Substitutions in an antibody Fv modelled against flagellar FliJ

A single phenylalanine occurs in the sequence of the target, the flagellar protein FliJ from Burkholderiales. It lies in a helix, with histidines, a glutamine and an arginine close by. The binder is an antibody Fv, and each mutant is compared with the current lead, the best design up to that point. All structures and changes in binding are computed predictions, and none has been confirmed by measurement.

The target sequence, which may cover only part of the protein, is: MADLRGILLAIDLATRQRDEYAKTVARAQRTVLHAQSQMDALTGYAGETDQRWLGAGASQLSVELMRHHYQFMDRLQAAIALQTQAIANAQRQVELVTKTLLQAEHRLAGLKQVLASRQLTALKQQQLREQRLTDEMASIMHARRQAASLIGESP

The starting heavy and light chains are: VH: QVQLVQSGAEVKKPGSSVKVSCKASGGTFGVTLISWVRQAPGQGLEWMGGIIPLLGFTNYAQKFQGRVTITADESTSTAYMELSSLRSEDTAVYYCARGTWSGGGWRMDVWGKGTTVTVSS VL: QSVLTQPPSVSAAPGQKVTISCSGSSSNIGDRGVSWYQQLPGTAPKLLIYDDNKRPSGIPDRFSGSKSGTSATLGITGLQTGDEADYYCGTEGDPMSLKNVFGGGTKLTVL

A model of the two together, with the target as the first chain:
Amino acid sequence: MADLRGILLAIDLATRQRDEYAKTVARAQRTVLHAQSQMDALTGYAGETDQRWLGAGASQLSVELMRHHYQFMDRLQAAIALQTQAIANAQRQVELVTKTLLQAEHRLAGLKQVLASRQLTALKQQQLREQRLTDEMASIMHARRQAASLIGESP
Amino acid sequence: QVQLVQSGAEVKKPGSSVKVSCKASGGTFGVTLISWVRQAPGQGLEWMGGIIPLLGFTNYAQKFQGRVTITADESTSTAYMELSSLRSEDTAVYYCARGTWSGGGWRMDVWGKGTTVTVSS
Amino acid sequence: QSVLTQPPSVSAAPGQKVTISCSGSSSNIGDRGVSWYQQLPGTAPKLLIYDDNKRPSGIPDRFSGSKSGTSATLGITGLQTGDEADYYCGTEGDPMSLKNVFGGGTKLTVL
Repeated sequence: MADLRGILLAIDLATRQRDEYAKTVARAQRTVLHAQSQMDALTGYAGETDQRWLGAGASQLSVELMRHHYQFMDRLQAAIALQTQAIANAQRQVELVTKTLLQAEHRLAGLKQVLASRQLTALKQQQLREQRLTDEMASIMHARRQAASLIGESP
Repeated sequence: QVQLVQSGAEVKKPGSSVKVSCKASGGTFGVTLISWVRQAPGQGLEWMGGIIPLLGFTNYAQKFQGRVTITADESTSTAYMELSSLRSEDTAVYYCARGTWSGGGWRMDVWGKGTTVTVSS
Repeated sequence: QSVLTQPPSVSAAPGQKVTISCSGSSSNIGDRGVSWYQQLPGTAPKLLIYDDNKRPSGIPDRFSGSKSGTSATLGITGLQTGDEADYYCGTEGDPMSLKNVFGGGTKLTVL
């Protein structure tokens, strides 16, 4: 009984730690999704701007419009480069915290297996004890019947 | 669900400056256009300029070039418009509006309630 | 004078249909998506129509938009007294210059 109390406490603590790592993984995954969403917007802007620029023809563009185009594309390219690195960093973080979660899950699974083994052993011991008591009672009842037959000879 | 909350009304003297804020709540801020549009009493809508906060990219209407400065702070999701050397004809309601990308341009889908700036001596 | 030309006013009775025109050129309406805005008295403009004929969520289908060449039209059916407002056409903000172009506005009176 004391052994089960200790293992149950260890399982409770391991479960709480596993749950905290799971929350950390979820936050890391949301960071990747957010960064990817921003990249999708940036690359969409880049692609659509290129199509419009290619269709405009250079002879119809003012110096001011060309300056604004180059400024926009320059900043857009810089933002895409930074976002590419941000996504890679966020993905790396997911990998790191996922390894920690898996380690916590393996520890919890091991503790649960120990609990199950101890519960099975306790059940088998209880069943053996009940069988011995049943056998002993049958033996006592048989001895009492033999004793009664020897005394109550009839006829 | 996206809202643009603008700073309160201001009364200014000619020659001074005003800085109006526009805080975005709910939704994305960085990869959108924040435009400033003003409306003088009894007049129509007049585009002043805009910024794409994540890119730090700005442009201004020629009429206001040299007097207007538009900035943004991504950490607070707030854009600012500062108009200097105020004149009585700058008396107007100043709106901020959010533009989202719609495949061929910036769709102005959310507008602030406006900030009244009165310039009087 | 506005780059986009709108009639200064239009009027119609409740329940009727009205149209508001917006005339531009090949360099604006002909080249970019058209938006329409409603400005109720004392309030900020509100987007009614974008990309020539699309309605944002929450805008009833009695508001419609169309474009032909360098002209755009806002249609309003089933007029209500609450539709009294100023209506502006405009282009979407230019991808690179960020610039919006607005019409001069049309005052709708519901009689």

Numbering runs sequentially along each chain and follows no antibody scheme. Binder residues are marked heavy or light, and unmarked residues, such as that phenylalanine, Phe72, belong to the target. The starting Fv has no reliably modelled position on FliJ.

1. If the binder takes on heavy T28N and light M96L, its engagement with the target will likely be enhanced. The Fv now settles into a defined pose, in which heavy Asn28 in CDR-H1 hydrogen-bonds to Ser37 and light Leu96 in CDR-L3 lies against Phe72. An amide suits a hydroxyl partner and leucine suits an aromatic face, although the two contributions cannot be separated. This mutant becomes the current lead.

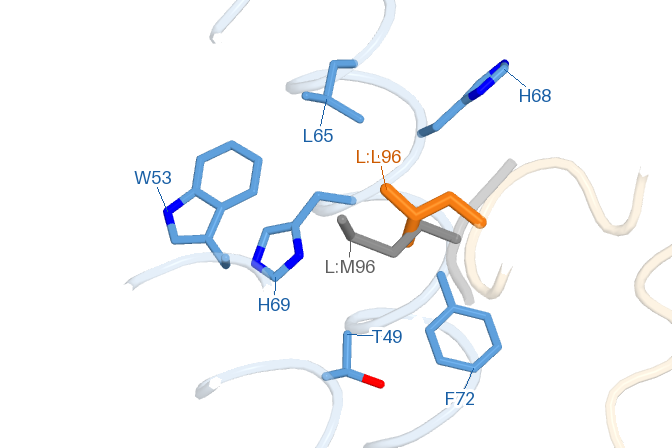
Light M96L near target His68, His69 and Phe72, with the old side chain in gray, the new one in orange and target residues in blue. Dashes in these pictures mark polar contacts in a single prediction; the text counts only contacts that most of the models share.

2. Think of heavy L55E with heavy G56D as a large predicted downgrade to binding. In the current lead, heavy Leu55 in CDR-H2 rests on Phe72 and Leu76, while heavy Gly56 only grazes Arg75. The mutant cannot be placed with confidence and is discarded. A carboxylate would be costly to bury on that hydrophobic patch, which may explain the loss, though both substitutions are present.

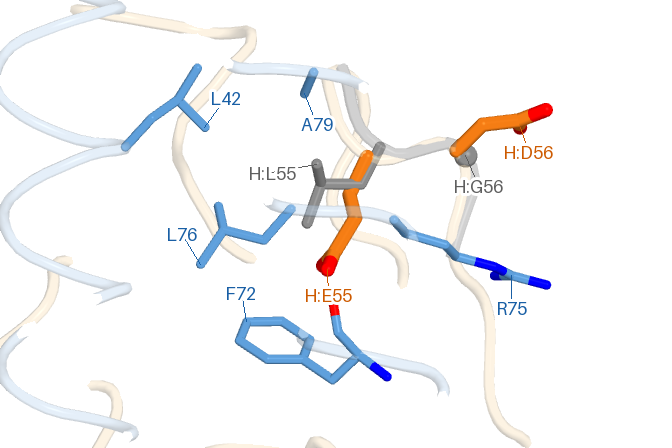
Heavy L55E and G56D laid onto the earlier design's pose, beside target Phe72, Arg75 and Leu76.

3. Binding with heavy W101L is predicted to improve. Heavy Trp101 in CDR-H3 packs against Tyr45 and Glu48 and hydrogen-bonds to the latter; leucine keeps the packing and gives up the bond. Elsewhere, heavy Ile52 reaches Phe72, heavy Leu55 reaches Arg75, and the backbone of heavy Gly104 bonds to Glu48. The smaller side chain may let the loops sit closer to the helices. The substitution is carried forward.

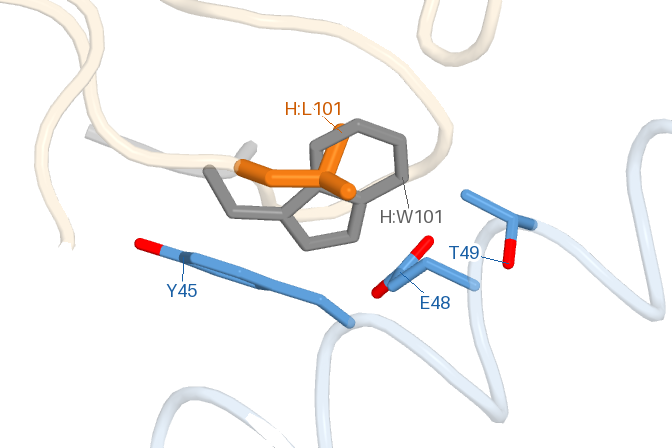
Heavy W101L beside target Tyr45, Glu48 and Thr49.

4. If the binder takes on heavy G30A and heavy V31L, its engagement will likely be severely impaired. In CDR-H1, heavy Gly30 brushes Gln38, and heavy Val31 fits against Gln38, Ala41 and Leu42 while its backbone hydrogen-bonds to Tyr45. No dependable pose survives in the mutant. Both substitutions add volume where the loop may have little room, and neither is kept.

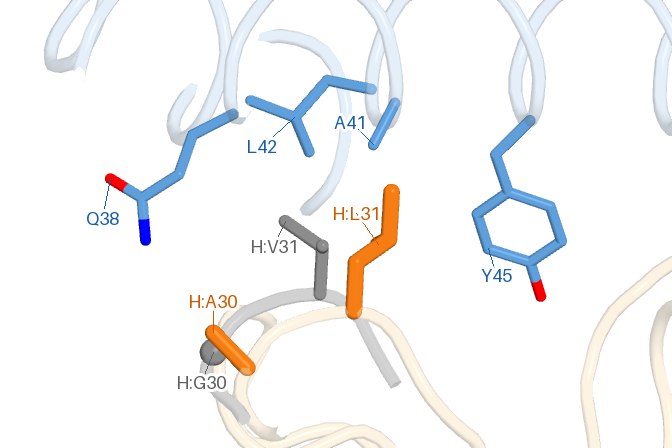
Heavy G30A and V31L near target Gln38, Ala41, Leu42 and Tyr45.

5. Think of heavy G56D alone as a neutral edit for predicted binding. Heavy Gly56 in the current lead hydrogen-bonds to Arg75 through its backbone, and aspartate does the same without forming a salt bridge. The lead is unchanged. This tolerance suggests that heavy L55E is the more damaging half of mutant 2.

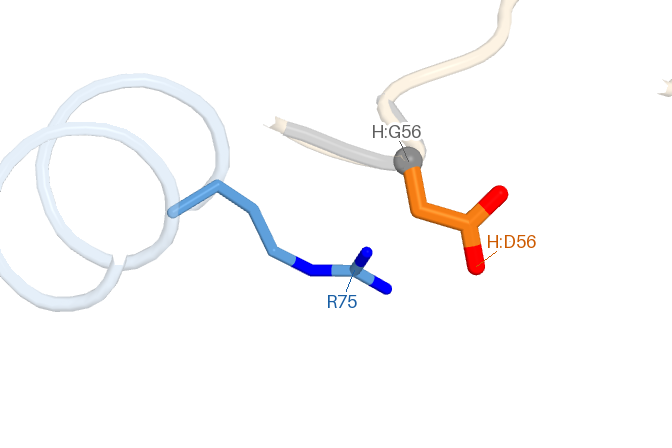
Heavy G56D beside target Arg75.

6. Binding with heavy G104Y is predicted to worsen sharply. The backbone bond from heavy Gly104 to Glu48 disappears, the tyrosine offers only a glancing contact with Arg52, and light Ser97 leaves His68. CDR-H3 may need the compactness or backbone freedom of glycine here, and glycine is retained.

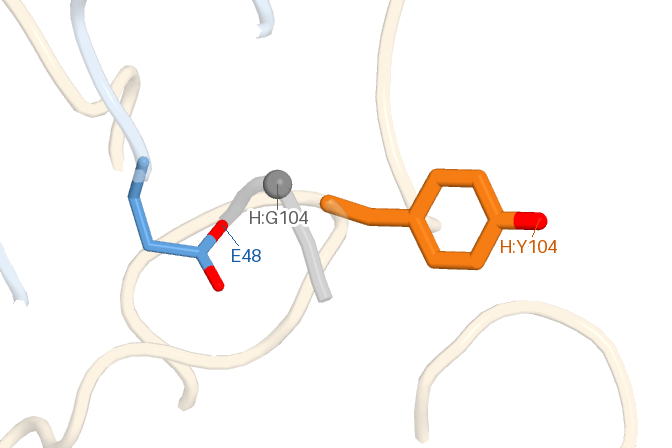
Heavy G104Y beside target Glu48.

7. If the binder takes on heavy V31Y together with heavy G104Y, its engagement will likely be greatly impaired. No credible pose remains to support the contacts of heavy Val31 around Ala41 or of heavy Gly104 with Glu48. Since heavy G104Y is very damaging alone, this rejected mutant says little about tyrosine at heavy position 31.

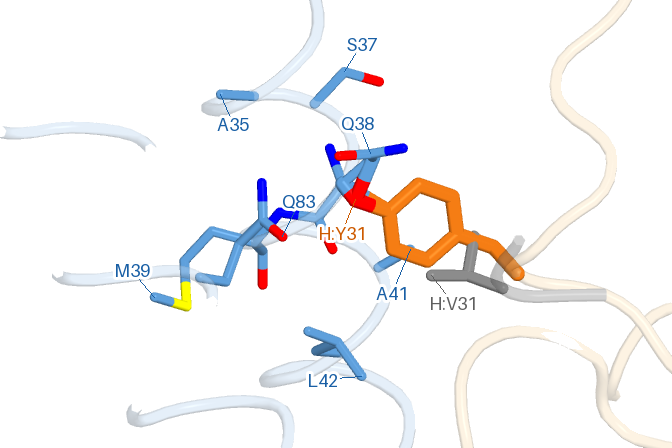
Heavy V31Y near target Gln38, Ala41 and Leu42.

8. Think of heavy L55M as a predicted upgrade to binding. Methionine keeps the packing of leucine on Phe72, Arg75 and Leu76 and extends it to Leu42, although a backbone bond to Arg75 is lost. Heavy Leu54 shifts from Leu42 to Gln38, and light Leu96 gains contact with His68 and Phe72. A longer, flexible side chain plausibly spans this hydrophobic patch better. The mutant becomes the current lead.

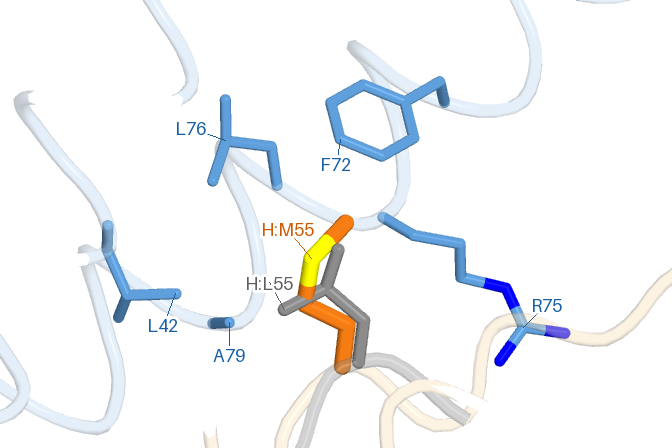
Heavy L55M among target Leu42, Phe72, Arg75 and Leu76.

9. Binding with heavy V31W and heavy M55Y is predicted to worsen greatly. The Fv adopts a different pose, with heavy Trp31 on Lys112 and Leu115, and heavy Tyr55 touching Ala116 and hydrogen-bonding to Gln119. The original contacts of both positions, which converge on Leu42, are gone. That site probably cannot accommodate the pair of rings, and the lead stands.

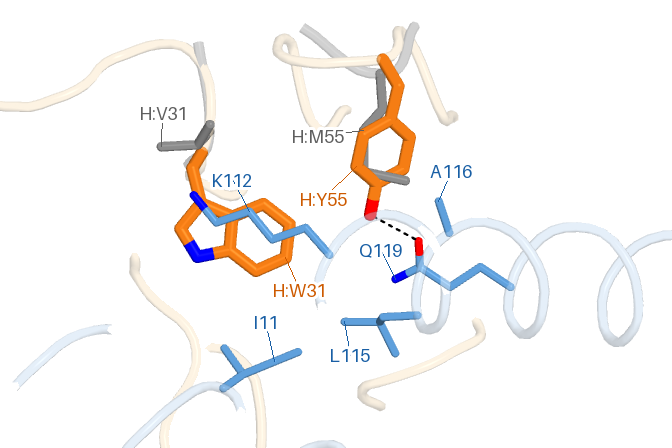
Heavy V31W and M55Y near target Lys112, Leu115, Ala116 and Gln119, with the old binder laid onto the new pose.

10. If the binder takes on heavy G56D and light P95I, its engagement will likely be enhanced. Heavy Asp56 keeps the backbone bond to Arg75 and now adds a salt bridge. In CDR-L3, light Pro95 packs against Arg52, whereas isoleucine reaches Glu48 as well, presumably using the aliphatic stems of these charged residues. The bond from heavy Gly104 to Glu48 is lost, so it appears dispensable. The earlier neutrality of heavy G56D points toward the isoleucine, but the background has changed and light P95I is not tested alone. Both substitutions are carried forward.

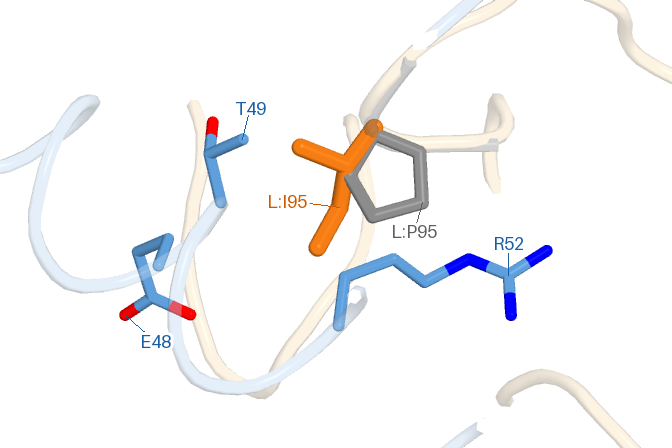
Light P95I beside target Glu48, Thr49 and Arg52.

11. Think of heavy D56W as a neutral edit for predicted binding. Tryptophan forfeits the salt bridge to Arg75 but keeps the backbone bond, while light Leu96 loses contact with Arg52. Glycine, aspartate and tryptophan all make this bond, suggesting that the main chain matters more here than the side chain. The current lead keeps aspartate.

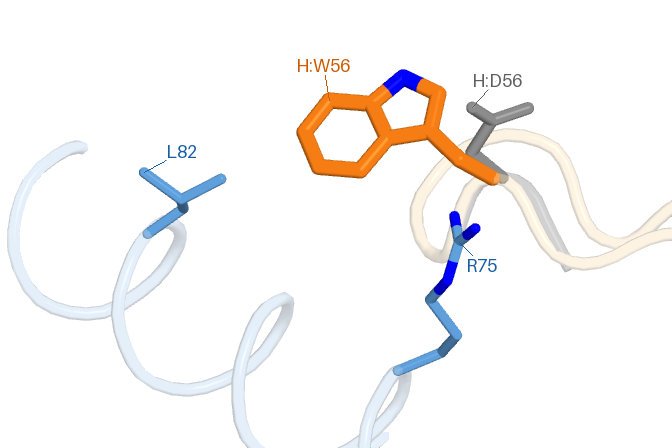
Heavy D56W near target Arg75 and Leu82.

12. Binding with heavy L54F is predicted to worsen. Heavy Leu54 in CDR-H2 lies against Gln38, whereas phenylalanine turns to Leu42, Ala79 and Gln83. Heavy Gly104 regains its bond to Glu48, but heavy Asn28 loses one to Gln38. The broader packing may not compensate for loosening the hold on Gln38, and the mutant is set aside.

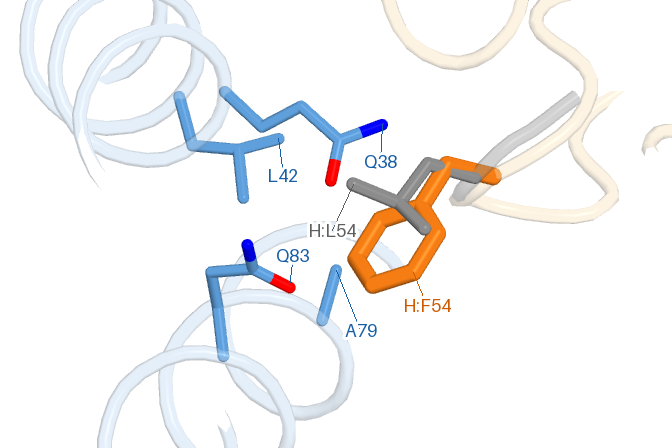
Heavy L54F among target Gln38, Leu42, Ala79 and Gln83.

13. If the binder takes on heavy L101S, its engagement will likely be preserved. Serine still touches Tyr45 and replaces the packing of leucine on Glu48 with a hydrogen bond, while light Ile95 loses contact with Glu48. Polar and nonpolar contacts seem to trade evenly, consistent with reduced bulk being the benefit in mutant 3. Leucine stays in the lead.

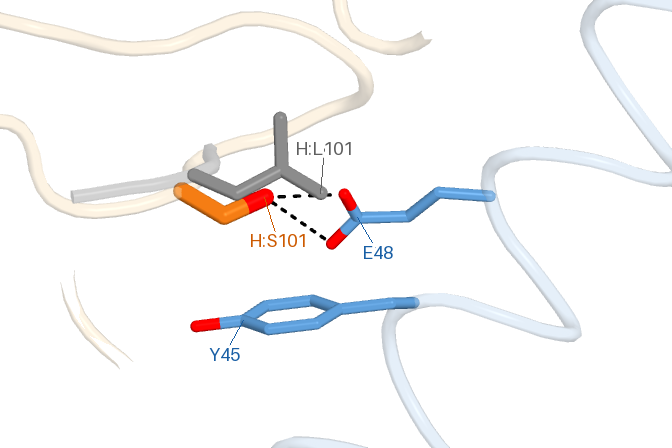
Heavy L101S beside target Tyr45 and Glu48.

14. Think of light D31E as a neutral edit for predicted binding. Light Asp31 in CDR-L1 forms a salt bridge with Arg52, and the longer glutamate makes no stable contact with the target. The bridge apparently contributes little, perhaps because light Asp94 also pairs with Arg52 in the current lead, which is unchanged.

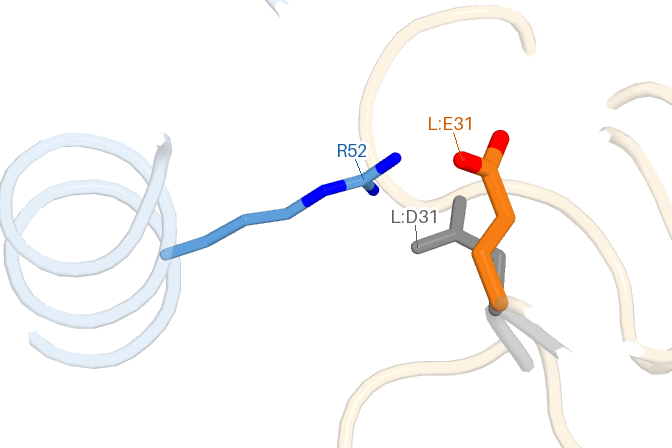
Light D31E near target Arg52.

15. Binding with heavy V31Y and light L96I is predicted to worsen markedly. Heavy Tyr31 keeps the contacts of valine and adds packing on Tyr45. Light Ile96 still meets Thr49, His68, His69 and Phe72 but misses Arg52. Heavy Asn28 loses its bonds to Ser37 and Gln38, and light Ser97 leaves His68. The ring may displace CDR-H1, or the earlier branching of isoleucine may disturb CDR-L3; the pair does not distinguish these possibilities and is discarded.

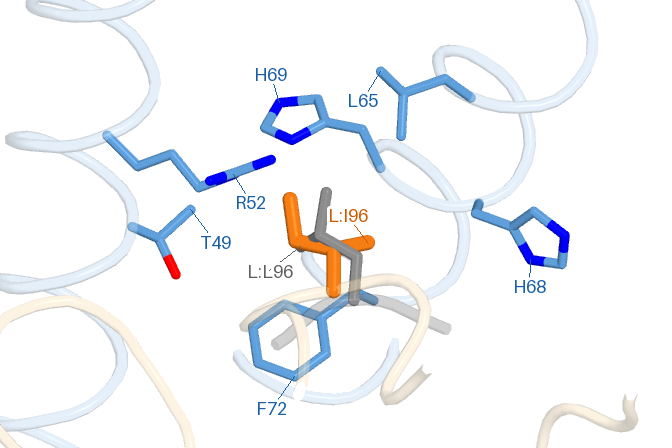
Light L96I among target Thr49, Arg52, His68, His69 and Phe72.

16. If the binder takes on heavy T32R and heavy W106T, its engagement will likely be impaired. Arginine in CDR-H1, like the threonine it replaces, only skims Tyr45, while removing heavy Trp106 from CDR-H3 ends its packing on that ring. Heavy Asn28 and heavy Leu54 lose their contacts around Gln38, and light Arg32 comes near the like-charged Arg52. Gains from heavy Gly104 at Glu48 and light Asp94 at Arg52 do not offset this. Lost aromatic packing is a plausible but unisolated cause, and neither substitution is kept.

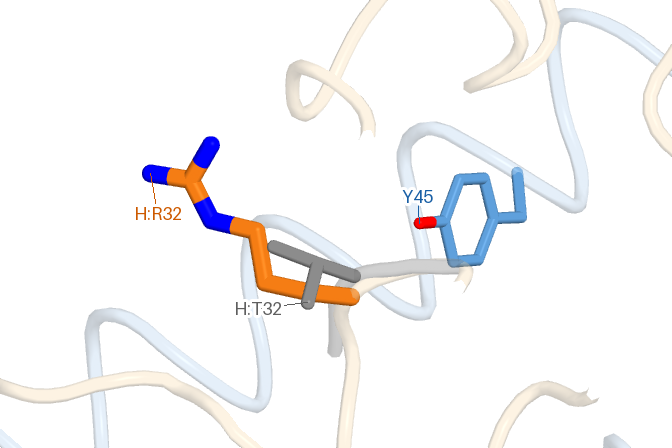
Heavy T32R beside target Tyr45.

The best design overall is mutant 10, which carries heavy T28N, L55M, G56D and W101L with light P95I and M96L. Its predicted binding is far better than that of the starting Fv, although the interface is modelled with only moderate confidence.

Its sequences are: VH: QVQLVQSGAEVKKPGSSVKVSCKASGGNFGVTLISWVRQAPGQGLEWMGGIIPLMDFTNYAQKFQGRVTITADESTSTAYMELSSLRSEDTAVYYCARGTLSGGGWRMDVWGKGTTVTVSS VL: QSVLTQPPSVSAAPGQKVTISCSGSSSNIGDRGVSWYQQLPGTAPKLLIYDDNKRPSGIPDRFSGSKSGTSATLGITGLQTGDEADYYCGTEGDILSLKNVFGGGTKLTVL

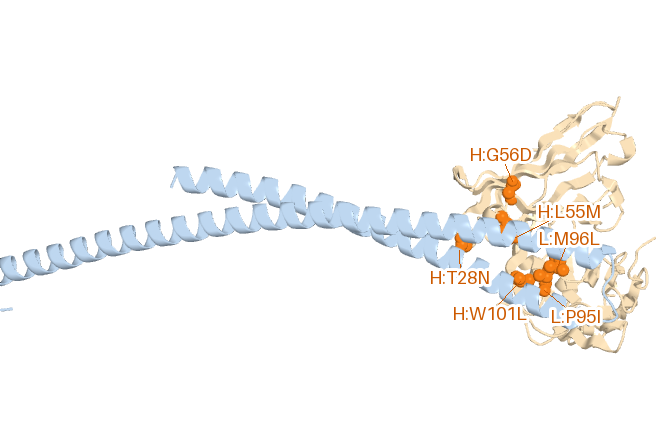
The final complex, with the target in pale blue, the binder in pale orange and side chains that differ from the start as orange spheres.

For this helical site, the predictions favor aliphatic side chains around Phe72: a flexible methionine at heavy 55 spanning Leu42 to Leu76, and leucine at light 96 beside His68 and His69, with heavy Phe57 also resting on Phe72. Around Gln38, they favor a compact valine at heavy 31, leucine at heavy 54 and hydrogen bonds from heavy Asn28, joined by framework heavy Glu74. Near Tyr45 and Glu48, the preferred arrangement has leucine or serine at heavy 101, glycine at heavy 104, tryptophan at heavy 106 and isoleucine at light 95. The salt bridges from heavy Asp56 to Arg75 and light Asp31 to Arg52 appear individually optional.

The predictions argue against tyrosine at heavy 104 and phenylalanine at heavy 54. On the weaker evidence of paired substitutions, they also disfavor charge or a ring at heavy 55 and anything larger than valine at heavy 31.